User: What is the target, and where does the binder sit on it?

Reply: The target is a bacterial 4a-hydroxytetrahydrobiopterin dehydratase. The binder, a nanobody, sits on a helical face rich in charged side chains. All structures and binding outcomes here are computed predictions, with nothing measured in an assay.

User: Here are the sequences, each numbered sequentially, with no antibody scheme.

Target: MAENGDVVPAGWEPGKGSLVSISKQYTFDRYGVTRDFLDRVADLSEADGYHPNISFGTTYVNITIDARDGEAIGEADRAFALEVDRLAGEVTS

Starting binder: QVQLVESGGGLVQAGGSLRLSCAASGFTVESENMYWYRQAPGKEREWVAAILKGSGPTRYADSVKGRFTISRDNAKNTVYLQMNSLKPEDTAVYYCNVLLLNADGTPDDYWGQGTQVTVSA

A model of the two together, with the target as the first chain:
Amino acid sequence: MAENGDVVPAGWEPGKGSLVSISKQYTFDRYGVTRDFLDRVADLSEADGYHPNISFGTTYVNITIDARDGEAIGEADRAFALEVDRLAGEVTS
Amino acid sequence: QVQLVESGGGLVQAGGSLRLSCAASGFTVESENMYWYRQAPGKEREWVAAILKGSGPTRYADSVKGRFTISRDNAKNTVYLQMNSLKPEDTAVYYCNVLLLNADGTPDDYWGQGTQVTVSA
């Protein structure tokens, strides 16, 4: 049963064929910014105890967050996504 | 009820120091990532510093690195921002921030009312 409000944060997309993951692509002007973003995501993951699936190139990063309960994106998954969005803002400001 | 109360702002000459405090209630500062932001007149609010939960690392915006130090006192449930070698461009309202899950489980940002820091040339 769907929860109140939106399960997927603004700018994130559900994974193909399932609602058990969400993903977002971030783009940056150059590798140095991409690397800084990746380093900050690593710190967040260590502090939170959760490591998303990450793919990246020189100027982009794709973050995929799998539902922690294996069934549906919950509030903790949504909180992590919002923290990642914050990190993207930090490296581009 | 979640509440963040900043204090310690004021008027200081360039090169001076101030220590800001963020007293928290309704949650435990040790268990959450805690942030300082600032907003100068006519500008977007900008990130200044972070201290990650537990024994997590600290991080700083390039403009304040080496001059500002974020810390917390878990016994007082308070986060601090020690600001040294202040410059006129540090003039802003400084805000404490935390992302928490609401009672209904949805995540939301909480902000204090802010404390004014003014650095004169």
């Amino acid at each position: 049963m769907a929860e109140n409000g939106d399960v997927v944060p603004a700018g994130w997309e559900p994974g193909k064929g399932s609602l058990v993951s969400i993903s977002k692509q971030y783009t940056f002007d150059r590798y140095g910014v991409t690397r800084d973003f990746l380093d900050r995501v690593a710190d967040l993951s260590e502090a939170d105890g959760y490591h998303p699936n990450i793919s990246f190139g020189t100027t982009y990063v794709n973050i995929t967050i799998d539902a922690r309960d294996g069934e549906a994106i919950g509030e903790a998954d949504r909180a992590f996504a919002l923290e990642v969005d914050r990190l993207a803002g930090e490296v581009t400001s | 009820q979640v509440q963040l109360v900043e204090s310690g702002g004021g008027l200081v000459q360039a090169g001076g120091s101030l220590r800001l405090s963020c007293a928290a209630s309704g949650f435990t500062v040790e268990s959450e990532n805690m942030y300082w932001y600032r907003q100068a007149p006519g500008k977007e609010r900008e990130w200044v510093a972070a201290i990650l939960k537990g024994s997590g690392p600290t991080r700083y915006a390039d403009s304040v690195k080496g001059r500002f130090t974020i810390s917390r006192d878990n016994a007082k449930n308070t986060v601090y921002l020690q600001m040294n070698s202040l410059k006129p461009e540090d003039t802003a309202v400084y805000y404490c921030n935390v992302l928490l899950l609401n009672a209904d489980g949805t995540p939301d940002d909480y902000w204090g009312q802010g404390t004014q820091v003014t650095v004169s040339a």

Call the best design so far the template. In round one, imagine histidine in place of its Leu52, phenylalanine in place of Leu101 and alanine in place of Gly105. How does affinity compare?

Reply: Predicted affinity is far lower. In the template, Leu52 in CDR2 rests against the target's Asp43 and Ala47. In CDR3, Leu101 leans on the target's Glu75, which Gly105 only grazes. The variant has no reliable pose, so the cause is unclear, though the rings may fit poorly where leucines sat.

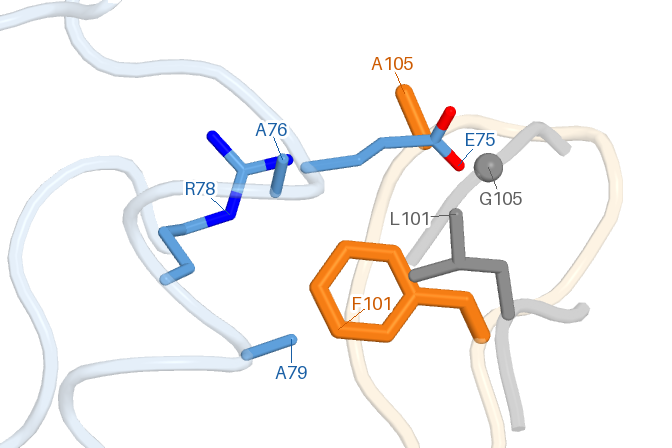
Phenylalanine at 101 and alanine at 105 near target Glu75, Arg78 and Ala79, with old side chains gray, new ones orange and target residues blue. Each close-up shows one of several predicted models, with close polar atoms joined by dashes; only those that persist from model to model count as bonds in the text.

User: True or false: threonine in place of Arg59, tyrosine in place of Gly105 and serine in place of Asp109 change binding very little.

Reply: False; predicted binding deteriorates sharply. Arg59 in CDR2 forms a salt bridge with the target's Asp43, and Asp109 in CDR3 forms one with its Arg86. Short, neutral side chains can make neither, which may explain why no convincing pose emerges.

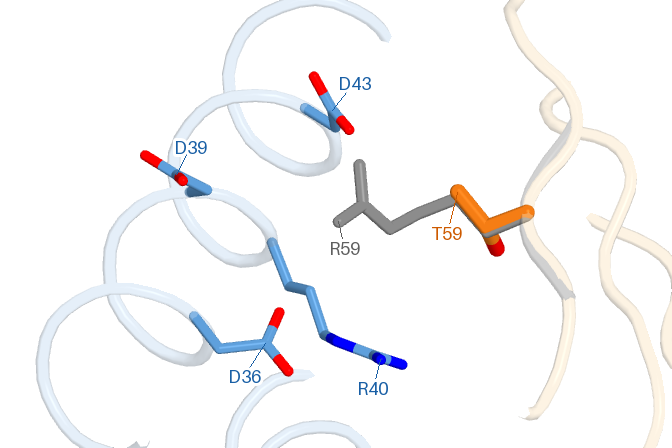
Threonine at 59, laid onto the template's pose, near target Arg40 and Asp43.

User: Tighter or looser with threonine in place of Ser55 and isoleucine in place of Leu101?

Reply: Neither, really, in the prediction. Position 55 in CDR2 makes no lasting contact either way. Isoleucine at 101 keeps the target's Glu75 and also reaches Ala79, without evident benefit. The template stays.

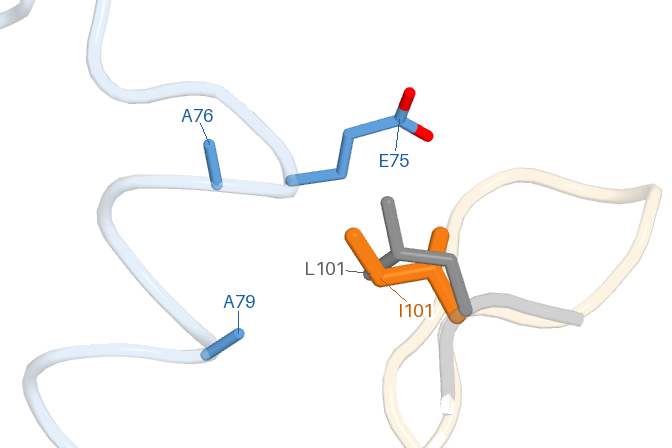
Isoleucine at 101 near target Glu75, Ala76 and Ala79.

User: Does phenylalanine in place of both Leu99 and Leu101 make the binder less effective?

Reply: Yes, it is predicted to be far less effective. Leu99 in CDR3 nestles against the target's Ala79, Leu82 and Glu83. The variant cannot be placed with confidence, perhaps because rigid rings are too bulky against this helix.

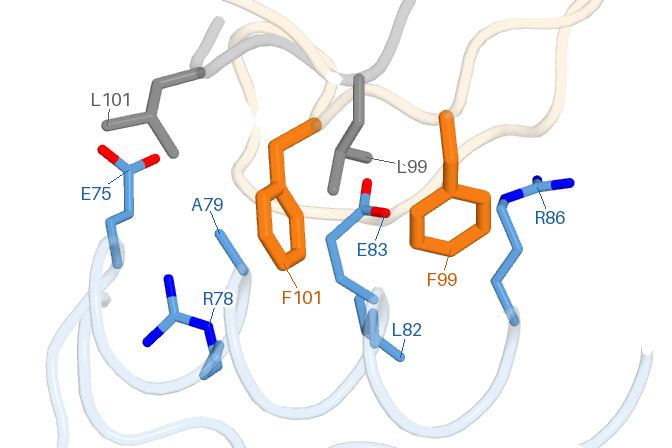
Phenylalanines at 99 and 101 near target Glu75, Ala79, Leu82 and Glu83.

User: Would glutamate in place of Arg59 and lysine in place of Leu101 strengthen the grip?

Reply: No, the modelled grip weakens greatly. On paper both look complementary, since Arg59 lies near the target's Arg40 and Leu101 touches its Glu75. But glutamate would also face the target's Asp43, possibly turning a salt bridge into repulsion. There is no dependable pose to confirm that.

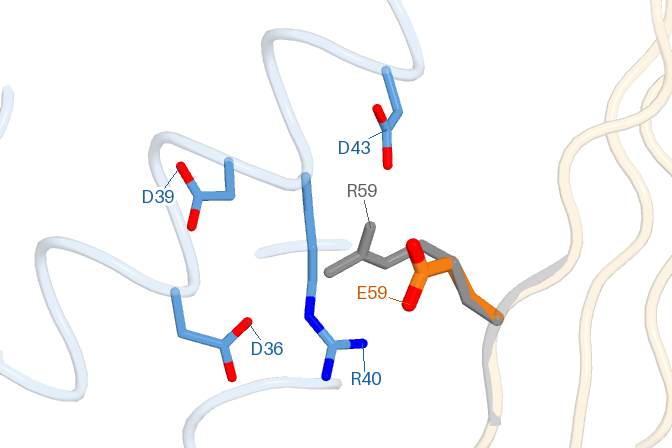
Glutamate at 59, laid onto the template's pose, near target Asp39, Arg40 and Asp43.

User: Does aspartate in place of both Ser31 and Gly105 give the target a stronger partner?

Reply: No, an equivalent one by prediction. Position 31 in CDR1 stays off the target. Asp105 gains a hydrogen bond involving backbone with the target's Arg78, while the binder's framework Trp47 loses touch with target Arg40. These may offset each other, and neither change is kept.

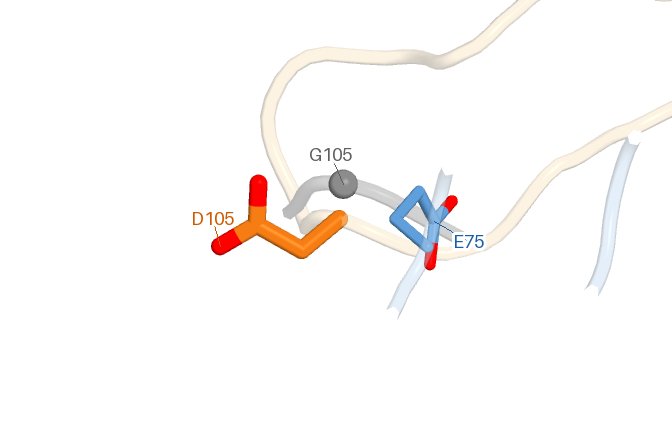
Aspartate at 105 near target Glu75.

User: Imagine isoleucine in place of Leu101 and serine in place of Pro107. How does affinity compare?

Reply: Predicted affinity is lower. Pro107 in CDR3 lies against the target's Arg78, Ala79 and Leu82, and the variant has no clear pose. Isoleucine was tolerated in round three, so suspicion falls on serine, which is small and polar for this largely nonpolar patch.

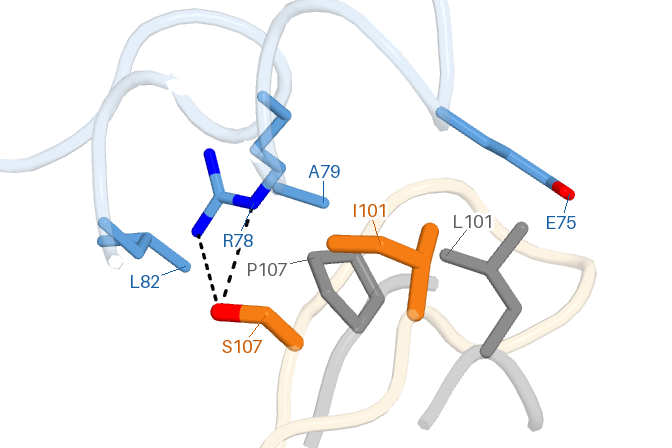
Isoleucine at 101 and serine at 107 near target Glu75, Arg78, Ala79 and Leu82.

User: True or false: threonine in place of Tyr35 and lysine in place of Arg59 make little difference.

Reply: False; computed binding falls steeply, and the pose becomes uncertain. Tyr35 in CDR1 hydrogen-bonds to the target's Glu83 and rests on Arg86, a reach threonine probably lacks. Lysine keeps the charge at 59 but loses arginine's broad, flat tip. Either could matter.

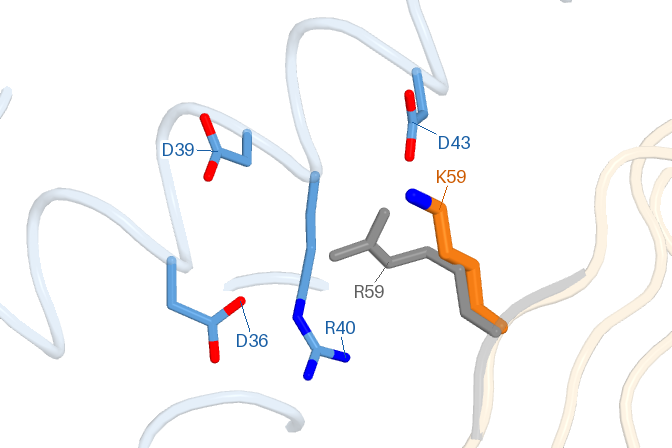
Lysine at 59, laid onto the template's pose, near target Arg40 and Asp43.

User: Tighter or looser with isoleucine in place of both Leu101 and Pro107?

Reply: Tighter, the prediction says, and this becomes the template. Ile101 again touches the target's Glu75 and Ala79. Ile107 keeps proline's contacts and adds Glu75. Since Ile101 brought no gain in round three, Ile107 is the likelier contributor, perhaps by covering more of the helix.

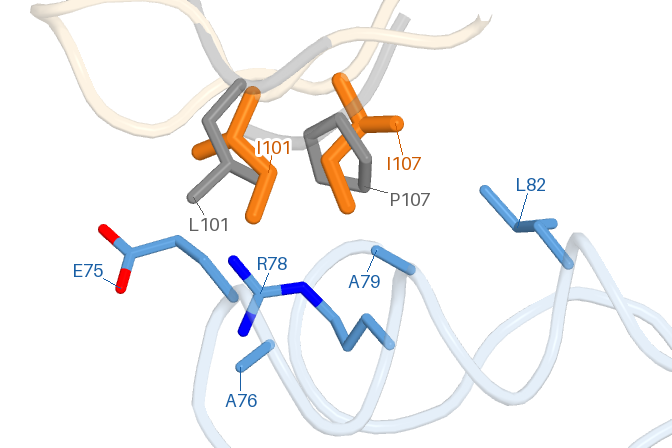
Isoleucines at 101 and 107 near target Glu75, Arg78, Ala79 and Leu82.

User: Do arginine in place of Lys53 and tyrosine in place of Gly105 make this template less effective?

Reply: Yes, much less effective in the model. Lys53 in CDR2 touches the target's Ala47 and pairs with Asp48. Arginine keeps that charge, yet no trustworthy pose results. Tyrosine at 105 also featured in round two's loss, but it never appears alone, so the blame stays open.

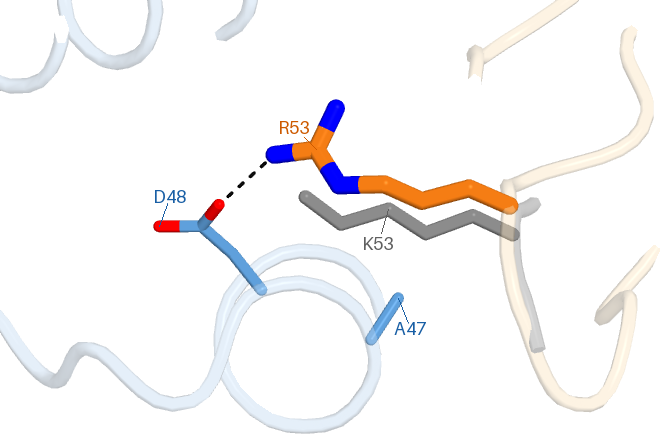
Arginine at 53 near target Ala47 and Asp48.

User: Would arginine in place of Leu52 and lysine in place of Pro57 strengthen the grip?

Reply: No, the predicted grip weakens. Lys57 in CDR2 keeps proline's contact with the target's Asp43 and adds a salt bridge to it. Arg52 pairs with the target's Glu90, but gives up leucine's contacts with Asp43 and Ala47 and approaches the positive Arg40. Those costs may outweigh the new bridges.

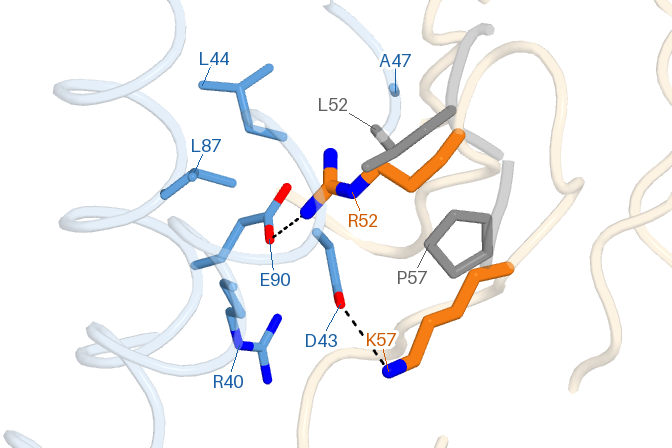
Arginine at 52 and lysine at 57 near target Arg40, Asp43, Ala47 and Glu90.

User: Do serine in place of Glu30, threonine in place of Ser55 and proline in place of Ile107 make a stronger partner?

Reply: No, a weaker one by prediction. Positions 30 and 55 stay off the target. Proline retains only the target's Leu82, losing Glu75, Arg78 and Ala79, and a new backbone hydrogen bond from Gly105 to Arg78 apparently fails to compensate. This supports isoleucine at 107.

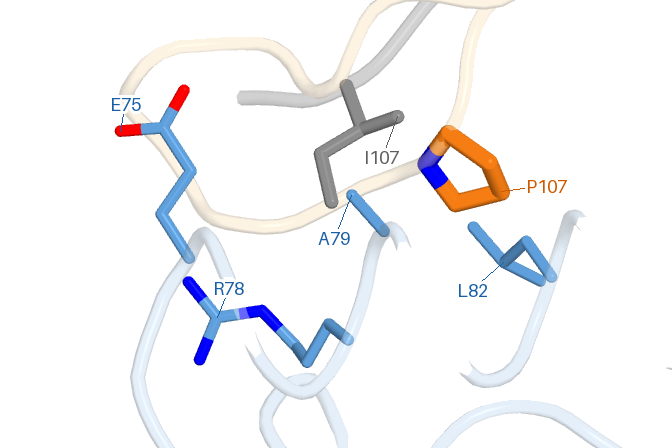
Proline at 107 near target Glu75, Arg78, Ala79 and Leu82.

User: Imagine glycine in place of Pro57 and alanine in place of Leu99. How does affinity compare?

Reply: Expected affinity is far lower, with no reliable pose. Both changes shrink the contact surface, against the target's Asp43 and against its Ala79, Leu82 and Glu83 respectively. Glycine may also loosen CDR2.

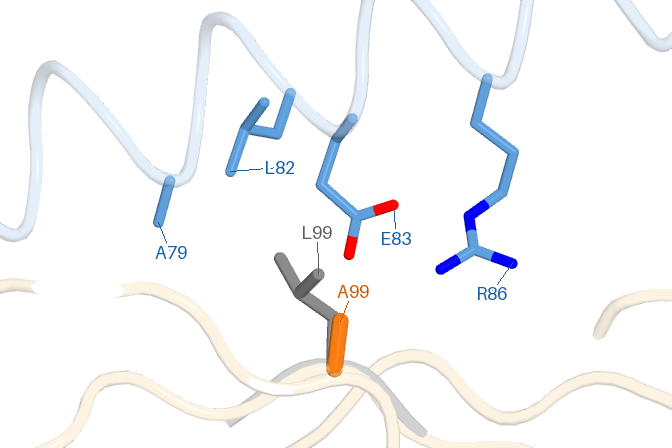
Alanine at 99, laid onto the template's pose, near target Ala79, Leu82 and Glu83.

User: True or false: threonine in place of Leu99 and lysine in place of Asp109 barely affect binding.

Reply: False; modelled binding deteriorates badly. Threonine offers less nonpolar surface to the target's Leu82, and lysine puts a positive charge where aspartate paired with target Arg86. Both are plausible causes, though the pose is too uncertain to tell.

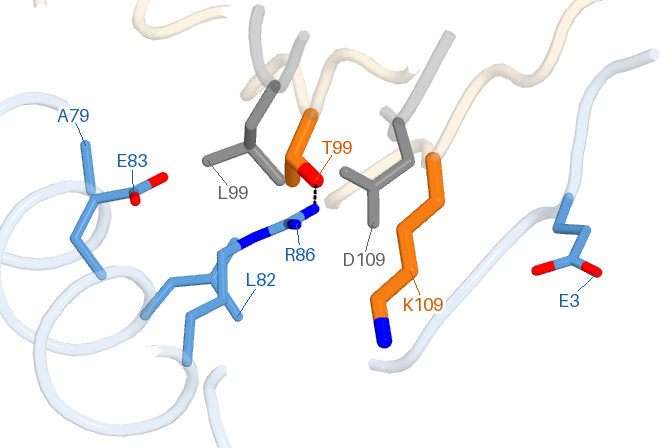
Threonine at 99 and lysine at 109 near target Leu82, Glu83 and Arg86.

User: Tighter or looser with phenylalanine in place of Tyr35 and isoleucine in place of Arg59?

Reply: Far looser in the prediction, with no settled pose. Phenylalanine lacks the hydroxyl that bonds to the target's Glu83, and isoleucine cannot pair with its Asp43. This charged surface probably needs polar partners.

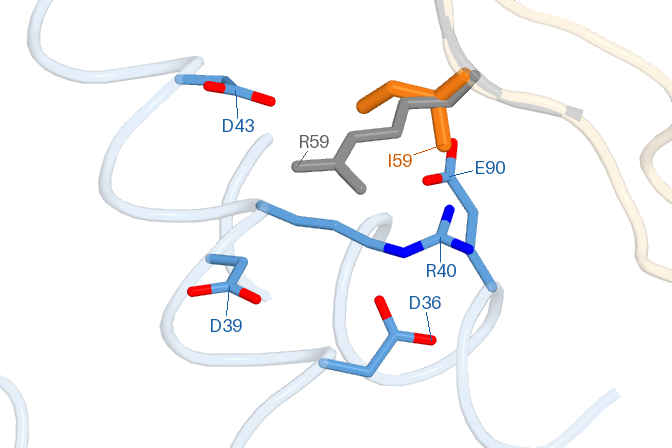
Isoleucine at 59, laid onto the template's pose, near target Arg40, Asp43 and Glu90.

User: Do isoleucine in place of Leu52 and tyrosine in place of Ile107 make the binder less effective?

Reply: Yes, far less by prediction, and no credible pose remains. Tyrosine may crowd the target's Arg78 and Leu82, while isoleucine branches nearer the backbone than leucine and may sit differently against target Ala47.

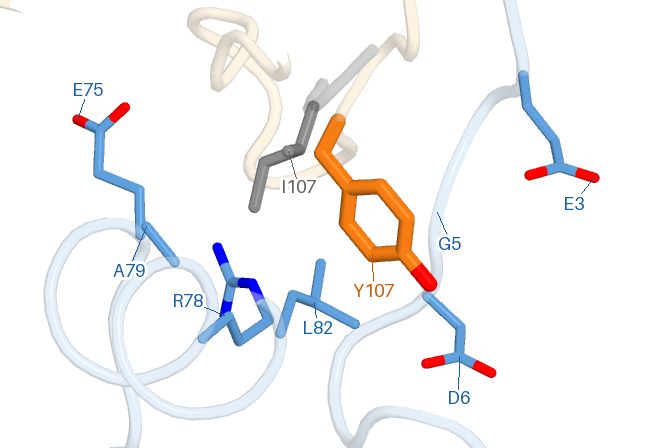
Tyrosine at 107 near target Glu75, Arg78, Ala79 and Leu82.

User: Would tyrosine in place of Leu52 and valine in place of Ile107 strengthen the grip?

Reply: No, the computed grip is much weaker. Tyrosine adds bulk beside the target's Asp43 and Ala47, and valine shortens the reach across its other helix. Without a firm pose their effects cannot be separated, but every replacement of Leu52 so far has accompanied a loss.

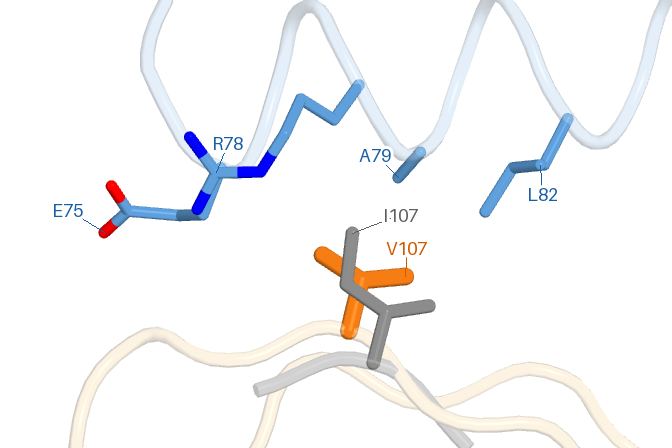
Valine at 107 near target Glu75, Arg78, Ala79 and Leu82.

User: Do proline in place of Ala103 and arginine in place of Gly105 make a stronger partner?

Reply: Yes, a stronger one is predicted, and both enter the template. Where glycine only brushed the target, Arg105 lies against Glu75 and forms a salt bridge with it. Pro103 makes no lasting contact but may stiffen CDR3, so the credit could be shared. The gain comes despite the binder's Asn33 losing a hydrogen bond to target Glu83.

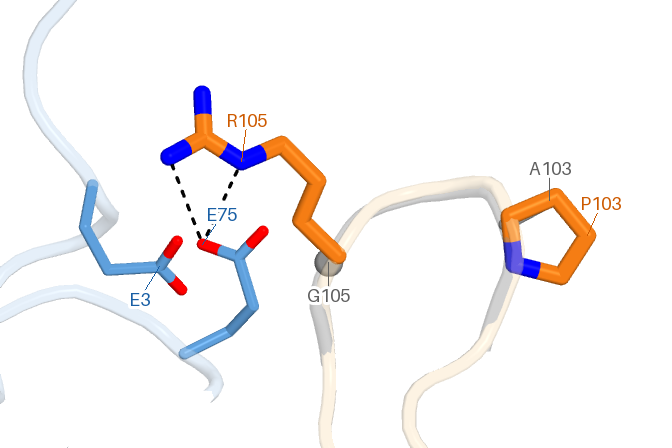
Proline at 103 and arginine at 105 near target Glu3 and Glu75.

User: Imagine asparagine in place of Ser31, lysine in place of Pro57 and valine in place of Asp108. How does affinity compare?

Reply: Predicted affinity is higher, and all three are kept. Asn31 stays off the target. Lys57 again adds a salt bridge to the target's Asp43, suggesting that Arg52 was the trouble in round eleven. Val108 in CDR3 touches Ala2 in the target's N-terminal strand, where aspartate had no steady contact. Either new contact could contribute.

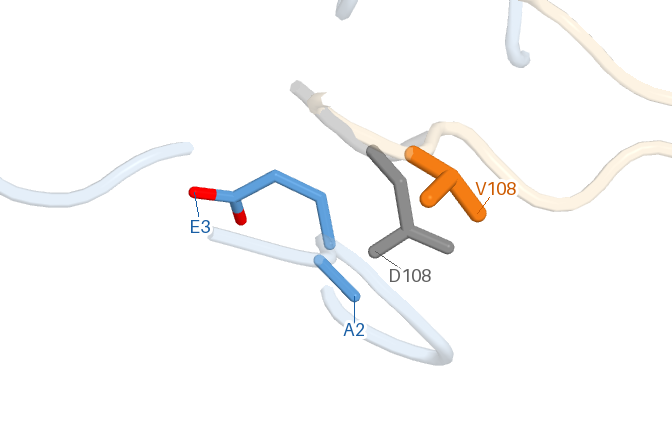
Valine at 108 near target Ala2 and Glu3.

User: Which design is best overall?

Reply: This latest template, which is predicted to bind far better than the start, with moderate confidence in its interface. It carries Asn31, Lys57, Ile101, Pro103, Arg105, Ile107 and Val108.

Final binder: QVQLVESGGGLVQAGGSLRLSCAASGFTVENENMYWYRQAPGKEREWVAAILKGSGKTRYADSVKGRFTISRDNAKNTVYLQMNSLKPEDTAVYYCNVLLINPDRTIVDYWGQGTQVTVSA

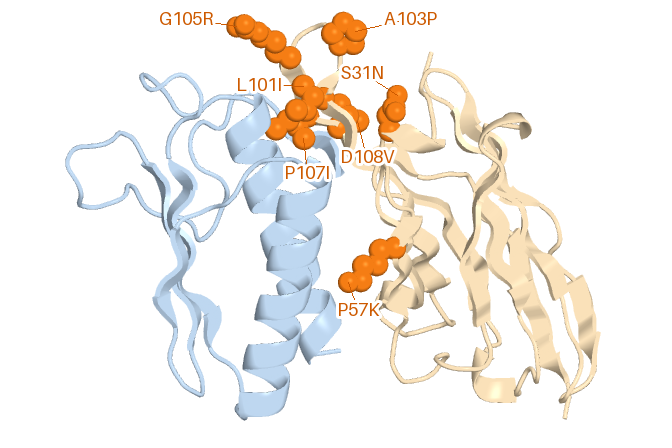
The whole final complex, with the target pale blue, the binder pale orange and side chains that differ from the start as orange spheres.

User: What does this target want from a binder?

Reply: The predictions favor a nonpolar, aliphatic core: binder Leu99, Ile101 and Ile107 along the target helix from Glu75 to Glu83, and Leu52 by target Asp43. Val108 extends the interface to the target's N-terminal strand, where binder residues 107 and 109 make backbone hydrogen bonds.

Around that core, they favor matched charges: binder Lys53 with target Asp48, Lys57 with Asp43, Arg105 with Glu75, Asp109 with Arg86, and Arg59, in the final model, with Glu90. The binder's Tyr35 hydrogen-bonds to target Glu83, and its Tyr37 and Asn97 to target Arg86.

They disfavor rings at binder positions 52, 99, 101 and 107, smaller side chains at 99 and 107, and replacing Tyr35, Arg59 or Asp109. These changes always came with others, so each warning is an inference.